Biochemist: This site mixes greasy side chains with acidic and basic ones, across strands, helices and loops. How does an antibody cover the nonpolar parts without burying charges and backbone groups that then have no partner? The target is a DUF1491 domain-containing protein from Alphaproteobacteria, possibly just one domain of it.

Target sequence: MVEKRLKTYIWVQSQQWRCTQLNLPIYVLHKGEESAGSVIIKIVLPDGRCKIFSQVREANGIPAWQSWSQDKSPVEEGHADDYVGRRLKIDPDLWVLEIEDPKGLYEFDGKIV

Starting antibody Fv: VH: EVQLVESGGGLVQPGGSLRLSCAASGFTSSLLQAHWVRQAPGKGLEWVASIWIYSGSASYADSVKGRFTISADTSKNTAYLQMNSLRAEDTAVYYCARLSVSRKFYWGQGTLVTVSS VL: DIQMTQSPSSLSASVGDRVTITCRASQSINNGLAWYQQKPGKAPKLLIYSAYRLASGVPSRFSGSRSGTDFTLTISSLQPEDFATYYCQQRLTNPWTFGQGTKVEIK

Modelled complex:
């Protein structure tokens, strides 16, 4: 991948393709701004608990992923959904993806901070 | 507890207009999408339009493009379908459907639109 | 647009029968497939979402499966309340598209 940032909708399409190849269900829960909208990923675990990751950039401009839970532990789906709802009220340009990943196969394309 | 209530249906002449409403109440999670799905008498389900509530991005079936407009008012938790230039083939029960952030999908009970001379 | 080809268009069955309904997508939709039950005069009721996940309150005699772009709804032992019309729907992309329906009738 070149250093230039992909438009968000193209990046989302690439994730849909990756998840299809890994046989992971992926859903677009909210379609945000096509070019520059930021992304939140909700990972659903077998027990129904979730992890939430927000797309961020580090000071050097390198893309990274920030876990909502500081210790990176799963949270209850209701709490995750409330958080997503609050984020969308503030920033309707966000994309929200949900990935069901019972075997831990999904790999983020950047550092988790 | 959770309810989707459609209203605004009725009898209208060809070329006329109607505005349907879909009011949501009792929901504890955010609603992310609104959809209108119609069913002509004795026929199957046909998707009509959808809107992403927060971004305002809307999509339409080819059969209604240019005639129908979907919209939403997040403060009233209500979605609308403005139907203009109505035709006899638009006669149907119109269902509102809503997607929540928890991926649950809810249906209203429908409102009948009859387009007849 | 993604075409959903549903078969059969109708079937006759007796209480206790195993019923299988199929739906084929014209292109990959991952698991973005839902199944609905509709009785006359009523709104559609969600049975299966994400191809195989049972909606809340739906009896375990209903199940969904996927093989590539082919999706199957199975009713393992048909009950009197199961005589209805069933629809598949892809929910991956707009426009959403439905199969044309399968009417399950009393034999």
């Amino acid at each position: 991948m070149v250093e230039k940032r992909l438009k968000t909708y193209i990046w989302v399409q690439s994730q849909q393709w990756r998840c299809t190849q890994l046989n992971l269900p992926i859903y677009v829960l909210h379609k945000g701004e096509e070019s520059a909208g930021s992304v939140i990923i909700k990972i659903v675990l077998p027990d129904g608990r979730c992890k939430i990751f927000s797309q961020v950039r580090e000071a050097n401009g390198i893309p990274a992923w920030q876990s909502w839970s500081q210790d990176k532990s799963p949270v209850e789906e209701g709490h995750a959904d409330d958080y997503v709802g609050r984020r969308l009220k503030i920033d309707p340009d966000l994309w929200v993806l949900e990935i069901e990943d019972p075997k831990g196969l999904y790999e983020f394309d950047g550092k988790i901070v | 507890e959770v309810q989707l209530v459609e209203s605004g249906g009725g009898l209208v002449q060809p070329g006329g207009s109607l505005r349907l409403s879909c009011a949501a109440s009792g929901f504890t999670s955010s609603l992310l999408q609104a959809h209108w799905v119609r069913q002509a008498p004795g026929k199957g389900l046909e998707w009509v339009a959808s809107i992403w509530i927060y971004s305002g991005s809307a999509s339409y079936a080819d059969s209604v493009k240019g005639r129908f407009t979907i919209s939403a008012d997040t403060s009233k938790n209500t979605a609308y379908l403005q139907m203009n230039s109505l035709r006899a083939e638009d006669t149907a029960v119109y269902y509102c459907a809503r997607l929540s952030v928890s991926r649950k999908f809810y249906w209203g009970q429908g409102t009948l639109v009859t387009v007849s001379s | 647009d993604i075409q959903m080809t549903q078969s059969p268009s109708s079937l006759s069955a007796s209480v206790g029968d195993r019923v299988t309904i199929t739906c084929r997508a014209s292109q990959s939709i991952n698991n973005g497939l839902a199944w609905y039950q509709q009785k006359p005069g009523k709104a559609p009721k969600l049975l299966i979402y994400s191809a195989y996940r049972l909606a809340s309150g739906v009896p375990s005699r209903f199940s969904g499966s996927r093989s590539g772009t082919d999706f199957t709804l199975t009713i393992s032992s048909l009950q009197p309340e199961d005589f209805a019309t069933y629809y598949c729907q892809q929910r991956l992309t707009n426009p959403w598209t439905f199969g044309q329906g399968t009417k399950v009738e009393i034999k």

Structural biologist: Every structure and binding effect here is a computational prediction, with no experimental measurement behind it. HC and LC denote the antibody's heavy and light chains, and numbering is sequential along each chain. Each candidate is built on the running best and compared with it, and its swaps carry forward only if it does better.

Biochemist: What happens with HC W52R in CDR-H2 together with HC S102R in CDR-H3?

Structural biologist: The pair is predicted to be severely damaging. HC W52 lies along target V28, L29, H30 and K31, while HC S102 only grazes target D81. The candidate has no reliable docking position, so its new contacts are unknown. Trading a broad aromatic face for a flexible cation near target K31 could be costly, but the two swaps cannot be separated.

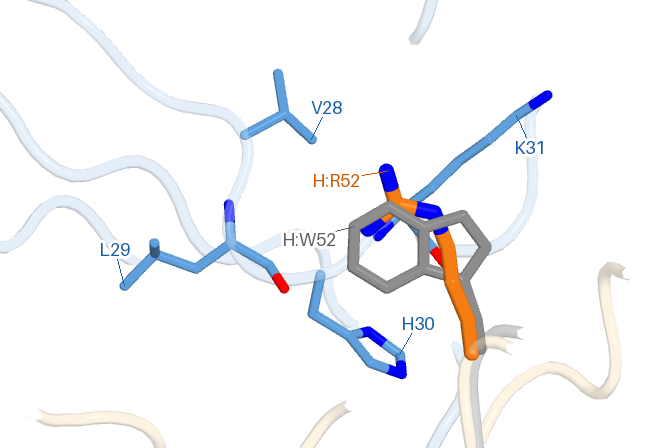
HC W52R beside target V28, L29, H30 and K31, with the old side chain gray, the new one orange and target residues blue. The close-ups each come from a single predicted structure, whose polar contacts are dashed; some don't hold up in repeat predictions, and the text doesn't count them.

Biochemist: How about HC Y54A with LC S50T, in the second CDR of each chain?

Structural biologist: That brings a large predicted loss, with no dependable placement. HC Y54 rests against target H30, L88, K89 and P92, and LC S50 sits against target Y27 and hydrogen-bonds to it. Alanine removes the ring, while threonine keeps a hydroxyl but adds a methyl group. Either a cavity or crowding could be responsible.

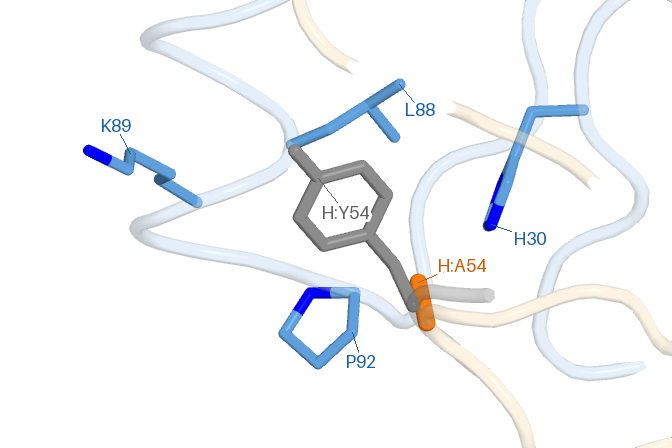
HC Y54A with target H30, L88, K89 and P92.

Biochemist: And LC N30W, in CDR-L1?

Structural biologist: It is predicted to be tolerated, with essentially no change. The asparagine hydrogen-bonds to the backbone of target L24, whereas tryptophan spreads over target T20, N23, L24, P25 and Y27. Meanwhile, LC S50 loses its hydrogen bond to target Y27, and LC R53 its salt bridge to target E100. The added surface may simply offset the lost polar interactions, so the asparagine stays.

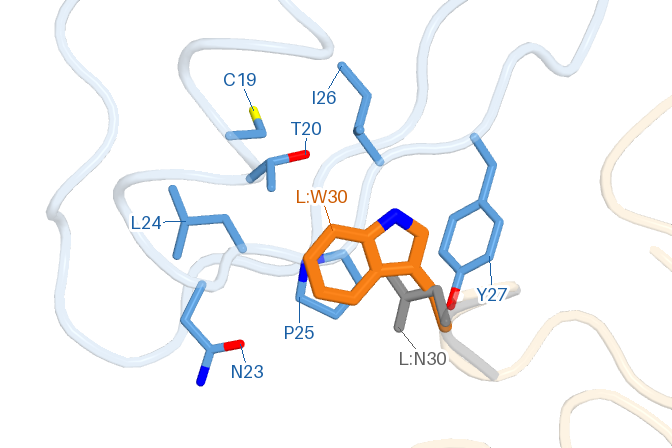
LC N30W with target T20, N23, L24, P25 and Y27.

Biochemist: What do HC S102D and HC R103L do to CDR-H3?

Structural biologist: The modelled interface deteriorates sharply, and the placement becomes uncertain. HC R103 lies against target Y27, L29 and E98 and forms salt bridges with target E98 and E100. Leucine removes that charge and shortens the reach, while aspartate introduces a negative charge near target D81. Repulsion is plausible, though neither swap is isolated.

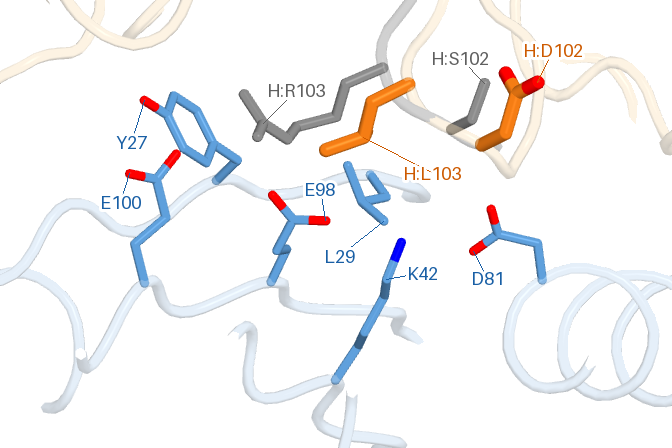
HC S102D and R103L with target Y27, L29, D81, E98 and E100.

Biochemist: Does LC S28N in CDR-L1 make a difference?

Structural biologist: The predicted effect is about neutral. The serine has no persistent target contact, and the longer asparagine just brushes target T20. Elsewhere, HC Y54 loses its packing against target H30, and HC S55 its hydrogen bond to the target K31 backbone. This position seems peripheral, and the swap is left behind.

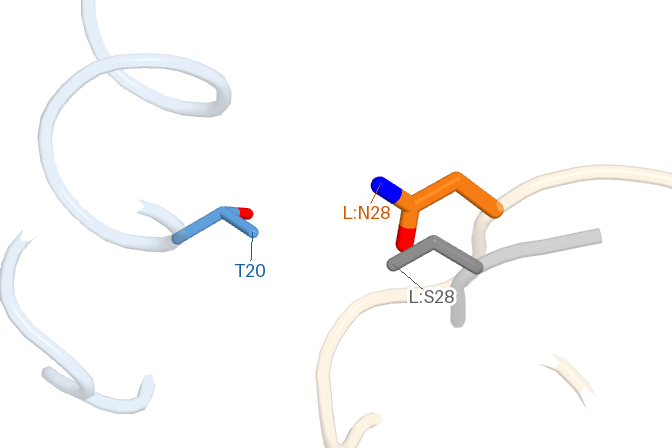
LC S28N near target T20.

Biochemist: What about HC L32G, in CDR-H1?

Structural biologist: This swap alone is predicted to be highly damaging. The leucine meets target L29 in a nonpolar contact, and with glycine no convincing complex emerges. Removing the side chain probably leaves a gap and may also loosen the loop.

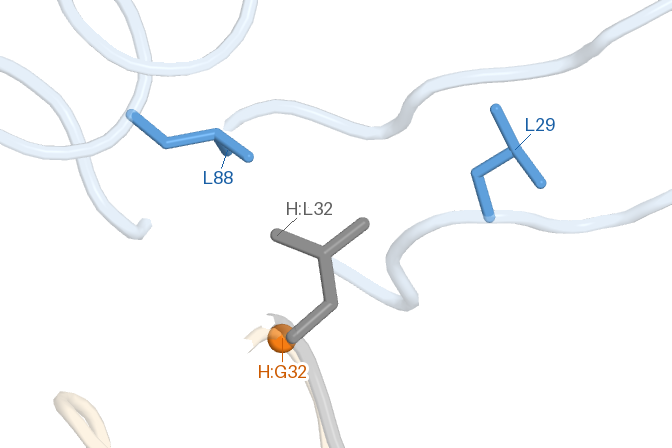
HC L32G with target L29 and L88.

Biochemist: Suppose HC Y54I is combined with HC R103K?

Structural biologist: There is a predicted loss, and the binding position is unresolved. Isoleucine stays hydrophobic but lacks the flat ring that meets target H30, L88, K89 and P92. Lysine stays positive but lacks the broad guanidinium group that engages target E98 and E100. Preserving general character seems insufficient at one or both positions.

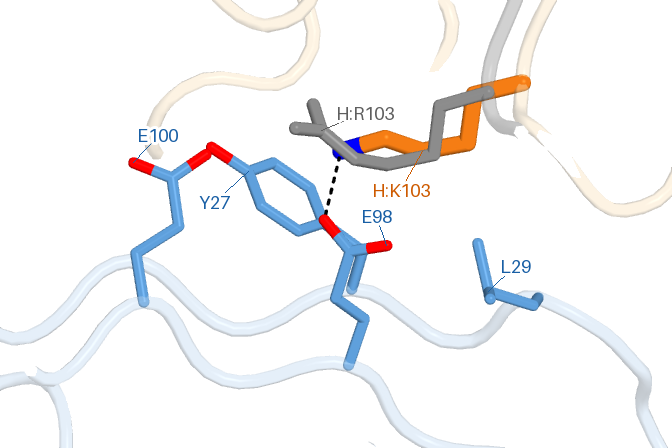
HC R103K with target Y27, L29, E98 and E100.

Biochemist: How does HC L32D fare alongside HC S57G in CDR-H2?

Structural biologist: They give a heavy predicted loss, without a trustworthy arrangement. Aspartate puts a charge where leucine touches target L29, and glycine removes a serine that only skims target K31. The earlier glycine result makes HC position 32 my suspect, since burying a carboxylate is costly, but both swaps could contribute.

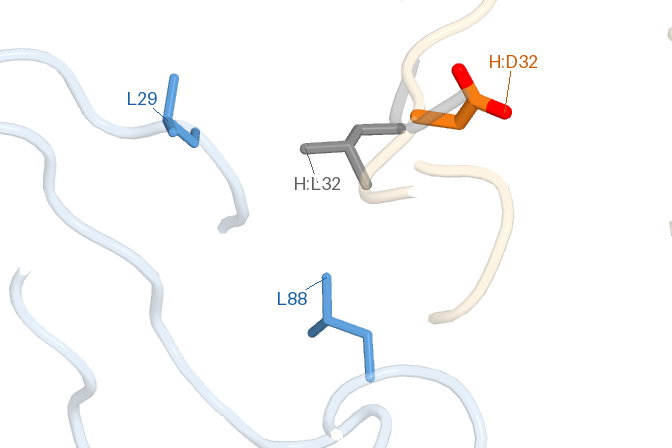
HC L32D with target L29 and L88.

Biochemist: What does HC S57Q do by itself?

Structural biologist: It is predicted to be advantageous. Where serine hardly reaches target K31, glutamine lies against it and hydrogen-bonds to the backbone of target K31 and G32. The backbone of HC V101 also gains a hydrogen bond to target K42. Glutamine's length probably brings its amide within reach of the target loop's peptide groups. This candidate becomes the running best.

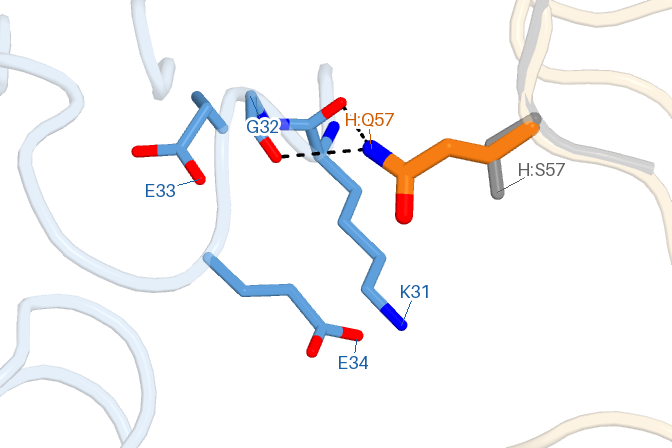
HC S57Q beside target K31, G32, E33 and E34.

Biochemist: With that in place, what about HC V101L in CDR-H3 and LC R91Q in CDR-L3?

Structural biologist: The modelled interface deteriorates. Like valine, leucine touches target D81 and V84 and keeps the backbone hydrogen bond to target K42. Neither residue at LC position 91 makes a lasting target contact. Elsewhere, LC N30 loses a hydrogen bond to target T20, and LC R53 its packing against target E100. The larger side chain finds no new partner, but I cannot assign the loss to either swap.

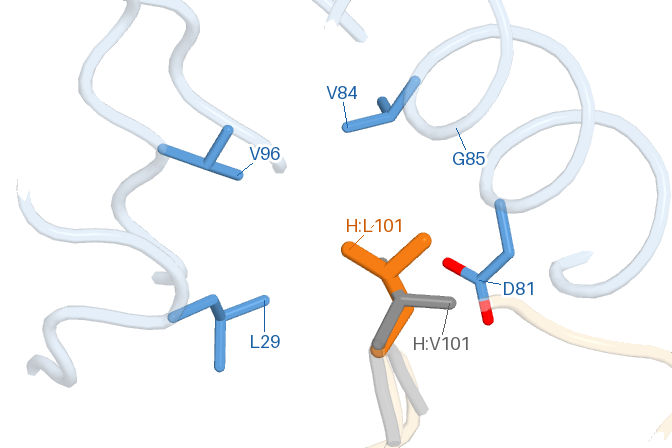
HC V101L with target L29, D81, V84 and G85.

Biochemist: And LC N94L, also in CDR-L3?

Structural biologist: That yields a predicted gain and joins HC S57Q in the running best. Neither asparagine nor leucine touches the target consistently, and the same LC N30 and LC R53 contacts disappear as in the previous candidate. The contacts therefore don't explain the gain. An effect on loop shape is possible, but that is conjecture.

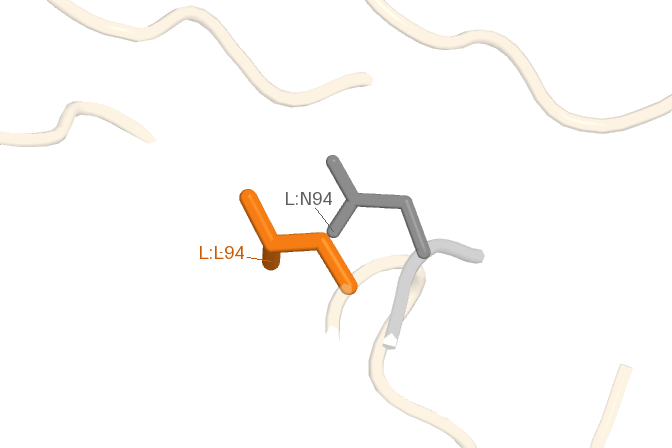
LC N94L, with no target residue close enough to be drawn.

Biochemist: What follows from HC L32I, an exchange of isomers?

Structural biologist: A large predicted loss follows. In the running best, leucine contacts both target L29 and L88, but isoleucine reaches only L29. HC Q33 also loses its hydrogen bond to the target V28 backbone, and HC Y54 its backbone hydrogen bond to target H30. Branching closer to the main chain may disturb the fit of neighbouring residues. Together with the glycine result, this suggests that shape matters here as well as hydrophobicity.

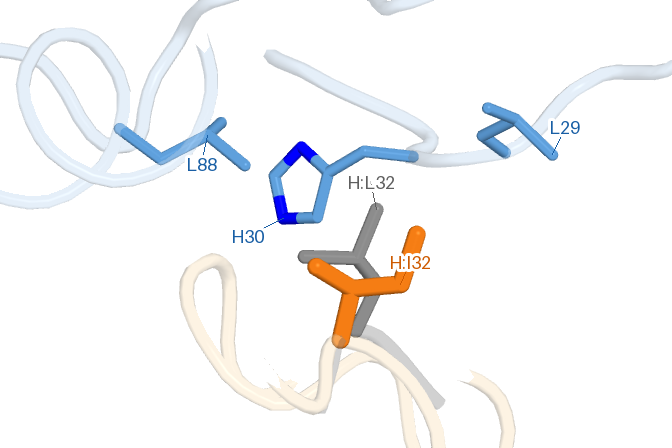
HC L32I with target L29, H30 and L88.

Biochemist: What about its CDR-H1 neighbour, with HC Q33W?

Structural biologist: The swap is predicted to be very damaging. Glutamine hydrogen-bonds to the backbone of target V28 and L29, whereas the tryptophan candidate has no credible docking position. An amide can both donate and accept hydrogen bonds. An indole cannot take over that double role and may be too bulky against this strand.

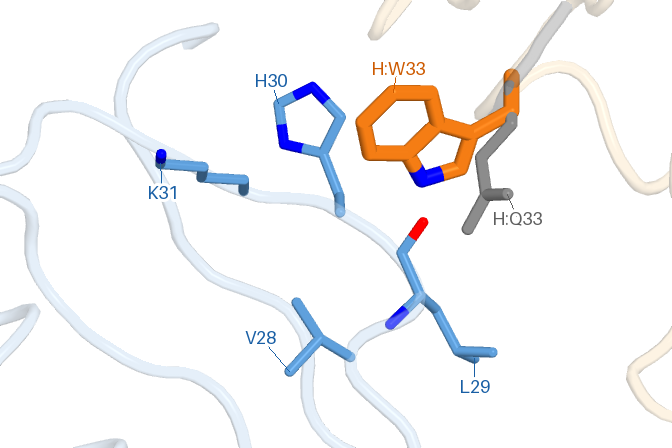
HC Q33W beside target V28, L29, H30 and K31.

Biochemist: How does tryptophan fare in CDR-H2, as HC Q57W?

Structural biologist: The modelled interface deteriorates. Tryptophan still rests against target K31, but glutamine's hydrogen bonds to the backbone of target K31 and G32 vanish. Since glutamine outperforms both the small serine and the large tryptophan, its advantage probably comes from a well-placed amide.

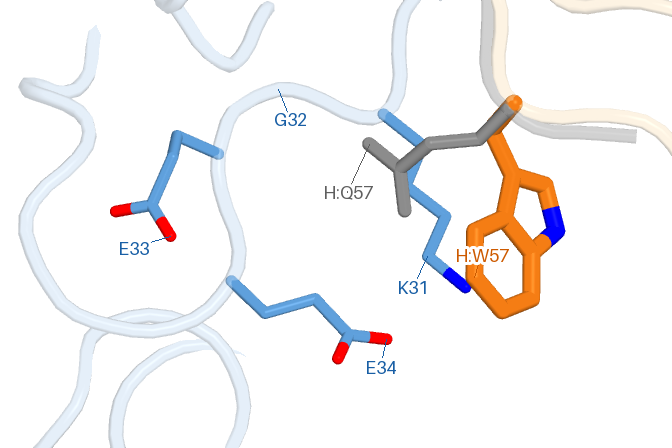
HC Q57W beside target K31, G32, E33 and E34.

Biochemist: What if HC V101L is paired with LC T93S in CDR-L3?

Structural biologist: The combination is predicted to be damaging. Leucine keeps valine's contacts with target D81, V84 and K42, and neither threonine nor serine engages the target steadily. HC L32, however, loses touch with target L88. Both candidates containing HC V101L fall behind, which casts suspicion on the extra bulk, although it never appears alone.

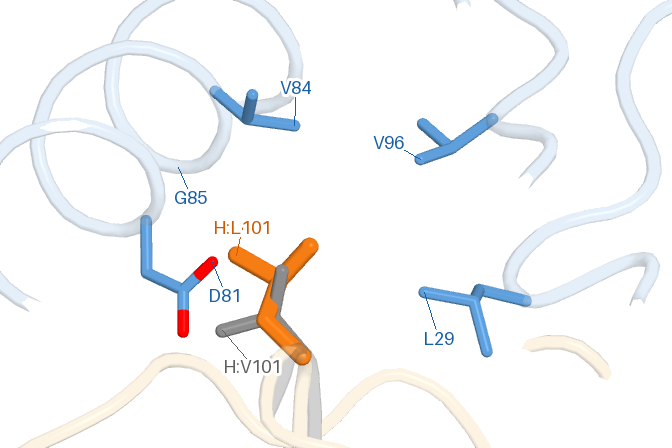
HC V101L with target L29, D81, V84 and G85.

Biochemist: What is the effect of HC R103M?

Structural biologist: It is predicted to be tolerated, leaving things about level, so arginine stays. Methionine gives up the salt bridges to target E98 and E100 but still lies against target Y27, L29 and E98, and LC R53 regains its packing against target E100. A long, flexible side chain may matter more here than charge. The earlier losses with leucine and lysine involve second swaps, so they don't establish a need for arginine.

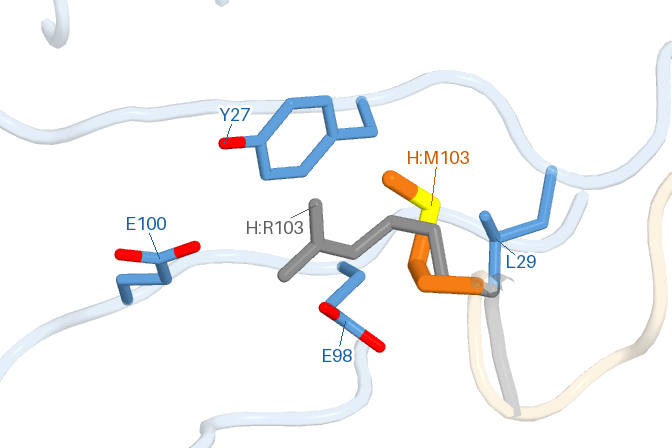
HC R103M with target Y27, L29, E98 and E100.

Biochemist: And HC Y54R together with HC R103S?

Structural biologist: The modelled interface deteriorates greatly, and the antibody docks differently. HC R54 abandons the tyrosine's site at target H30, L88, K89 and P92. It instead touches target Y27 and forms salt bridges with target E98 and E100, former partners of HC R103, while HC S103 only brushes target G48, E76 and E77. The acidic patch may attract the relocated arginine, but those salt bridges apparently cannot make up for the original fit.

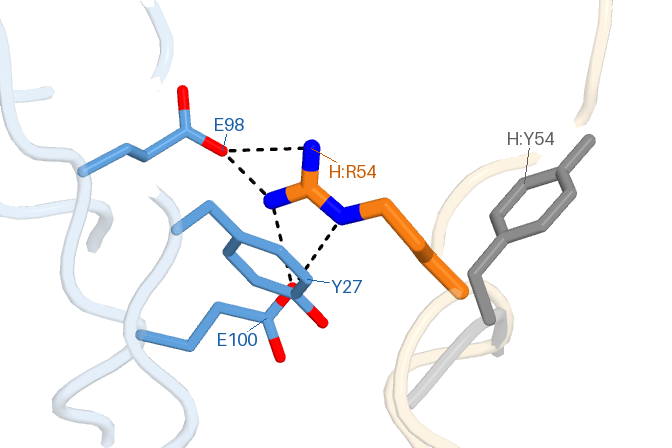
HC Y54R with target Y27, E98 and E100.

Biochemist: What comes of LC R91Q with LC L92Y in CDR-L3?

Structural biologist: The modelled interface improves, and both swaps enter the running best. LC position 91 still has no stable target contact, and position 92 exchanges a glancing contact with target I26 for one with target Q16. LC N30 gains hydrogen bonds to target T20 and the target I26 backbone, so the benefit may come indirectly through CDR-L1. Neither swap can take sole credit, and LC R91Q also appears in an earlier losing pair.

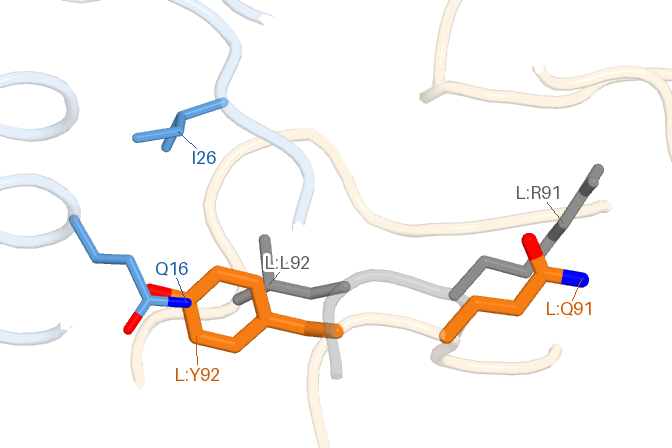
LC R91Q and L92Y with target Q16 and I26.

Biochemist: Which design comes out best overall?

Structural biologist: The one carrying HC S57Q with LC R91Q, L92Y and N94L. It shows a large predicted gain over the start, and its interface is modelled with confidence.

Final sequences: VH: EVQLVESGGGLVQPGGSLRLSCAASGFTSSLLQAHWVRQAPGKGLEWVASIWIYSGQASYADSVKGRFTISADTSKNTAYLQMNSLRAEDTAVYYCARLSVSRKFYWGQGTLVTVSS VL: DIQMTQSPSSLSASVGDRVTITCRASQSINNGLAWYQQKPGKAPKLLIYSAYRLASGVPSRFSGSRSGTDFTLTISSLQPEDFATYYCQQQYTLPWTFGQGTKVEIK

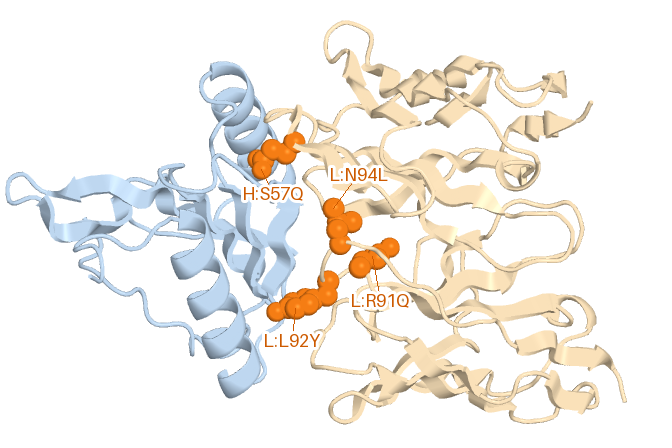
The whole final complex, with the target pale blue, the antibody pale orange and side chains that differ from the start shown as orange spheres.

Biochemist: So what does this target want from a binder?

Structural biologist: The predictions favor a close heavy-chain fit along target V28 to G32. That means leucine at HC 32 against target L29 and L88, and glutamines at HC 33 and 57 to bond with the target backbone, supported by HC S55. They also favor retaining aromatic HC W52 and Y54 and compact HC V101, though that evidence comes from paired swaps. HC 103 suits a long side chain across target Y27 and L29, either arginine or methionine.

On the light chain, the favored design has LC N30 bonding to target T20, L24 and I26, LC N31 against target P25, LC S50 bonding to target Y27, and LC R53 pairing with target E100. Its CDR-L3 swaps appear to help with little direct contact. The predictions argue against removing or rebranching the HC L32 side chain, putting tryptophan in place of the backbone-binding glutamines, and pursuing salt bridges at the expense of the surrounding fit.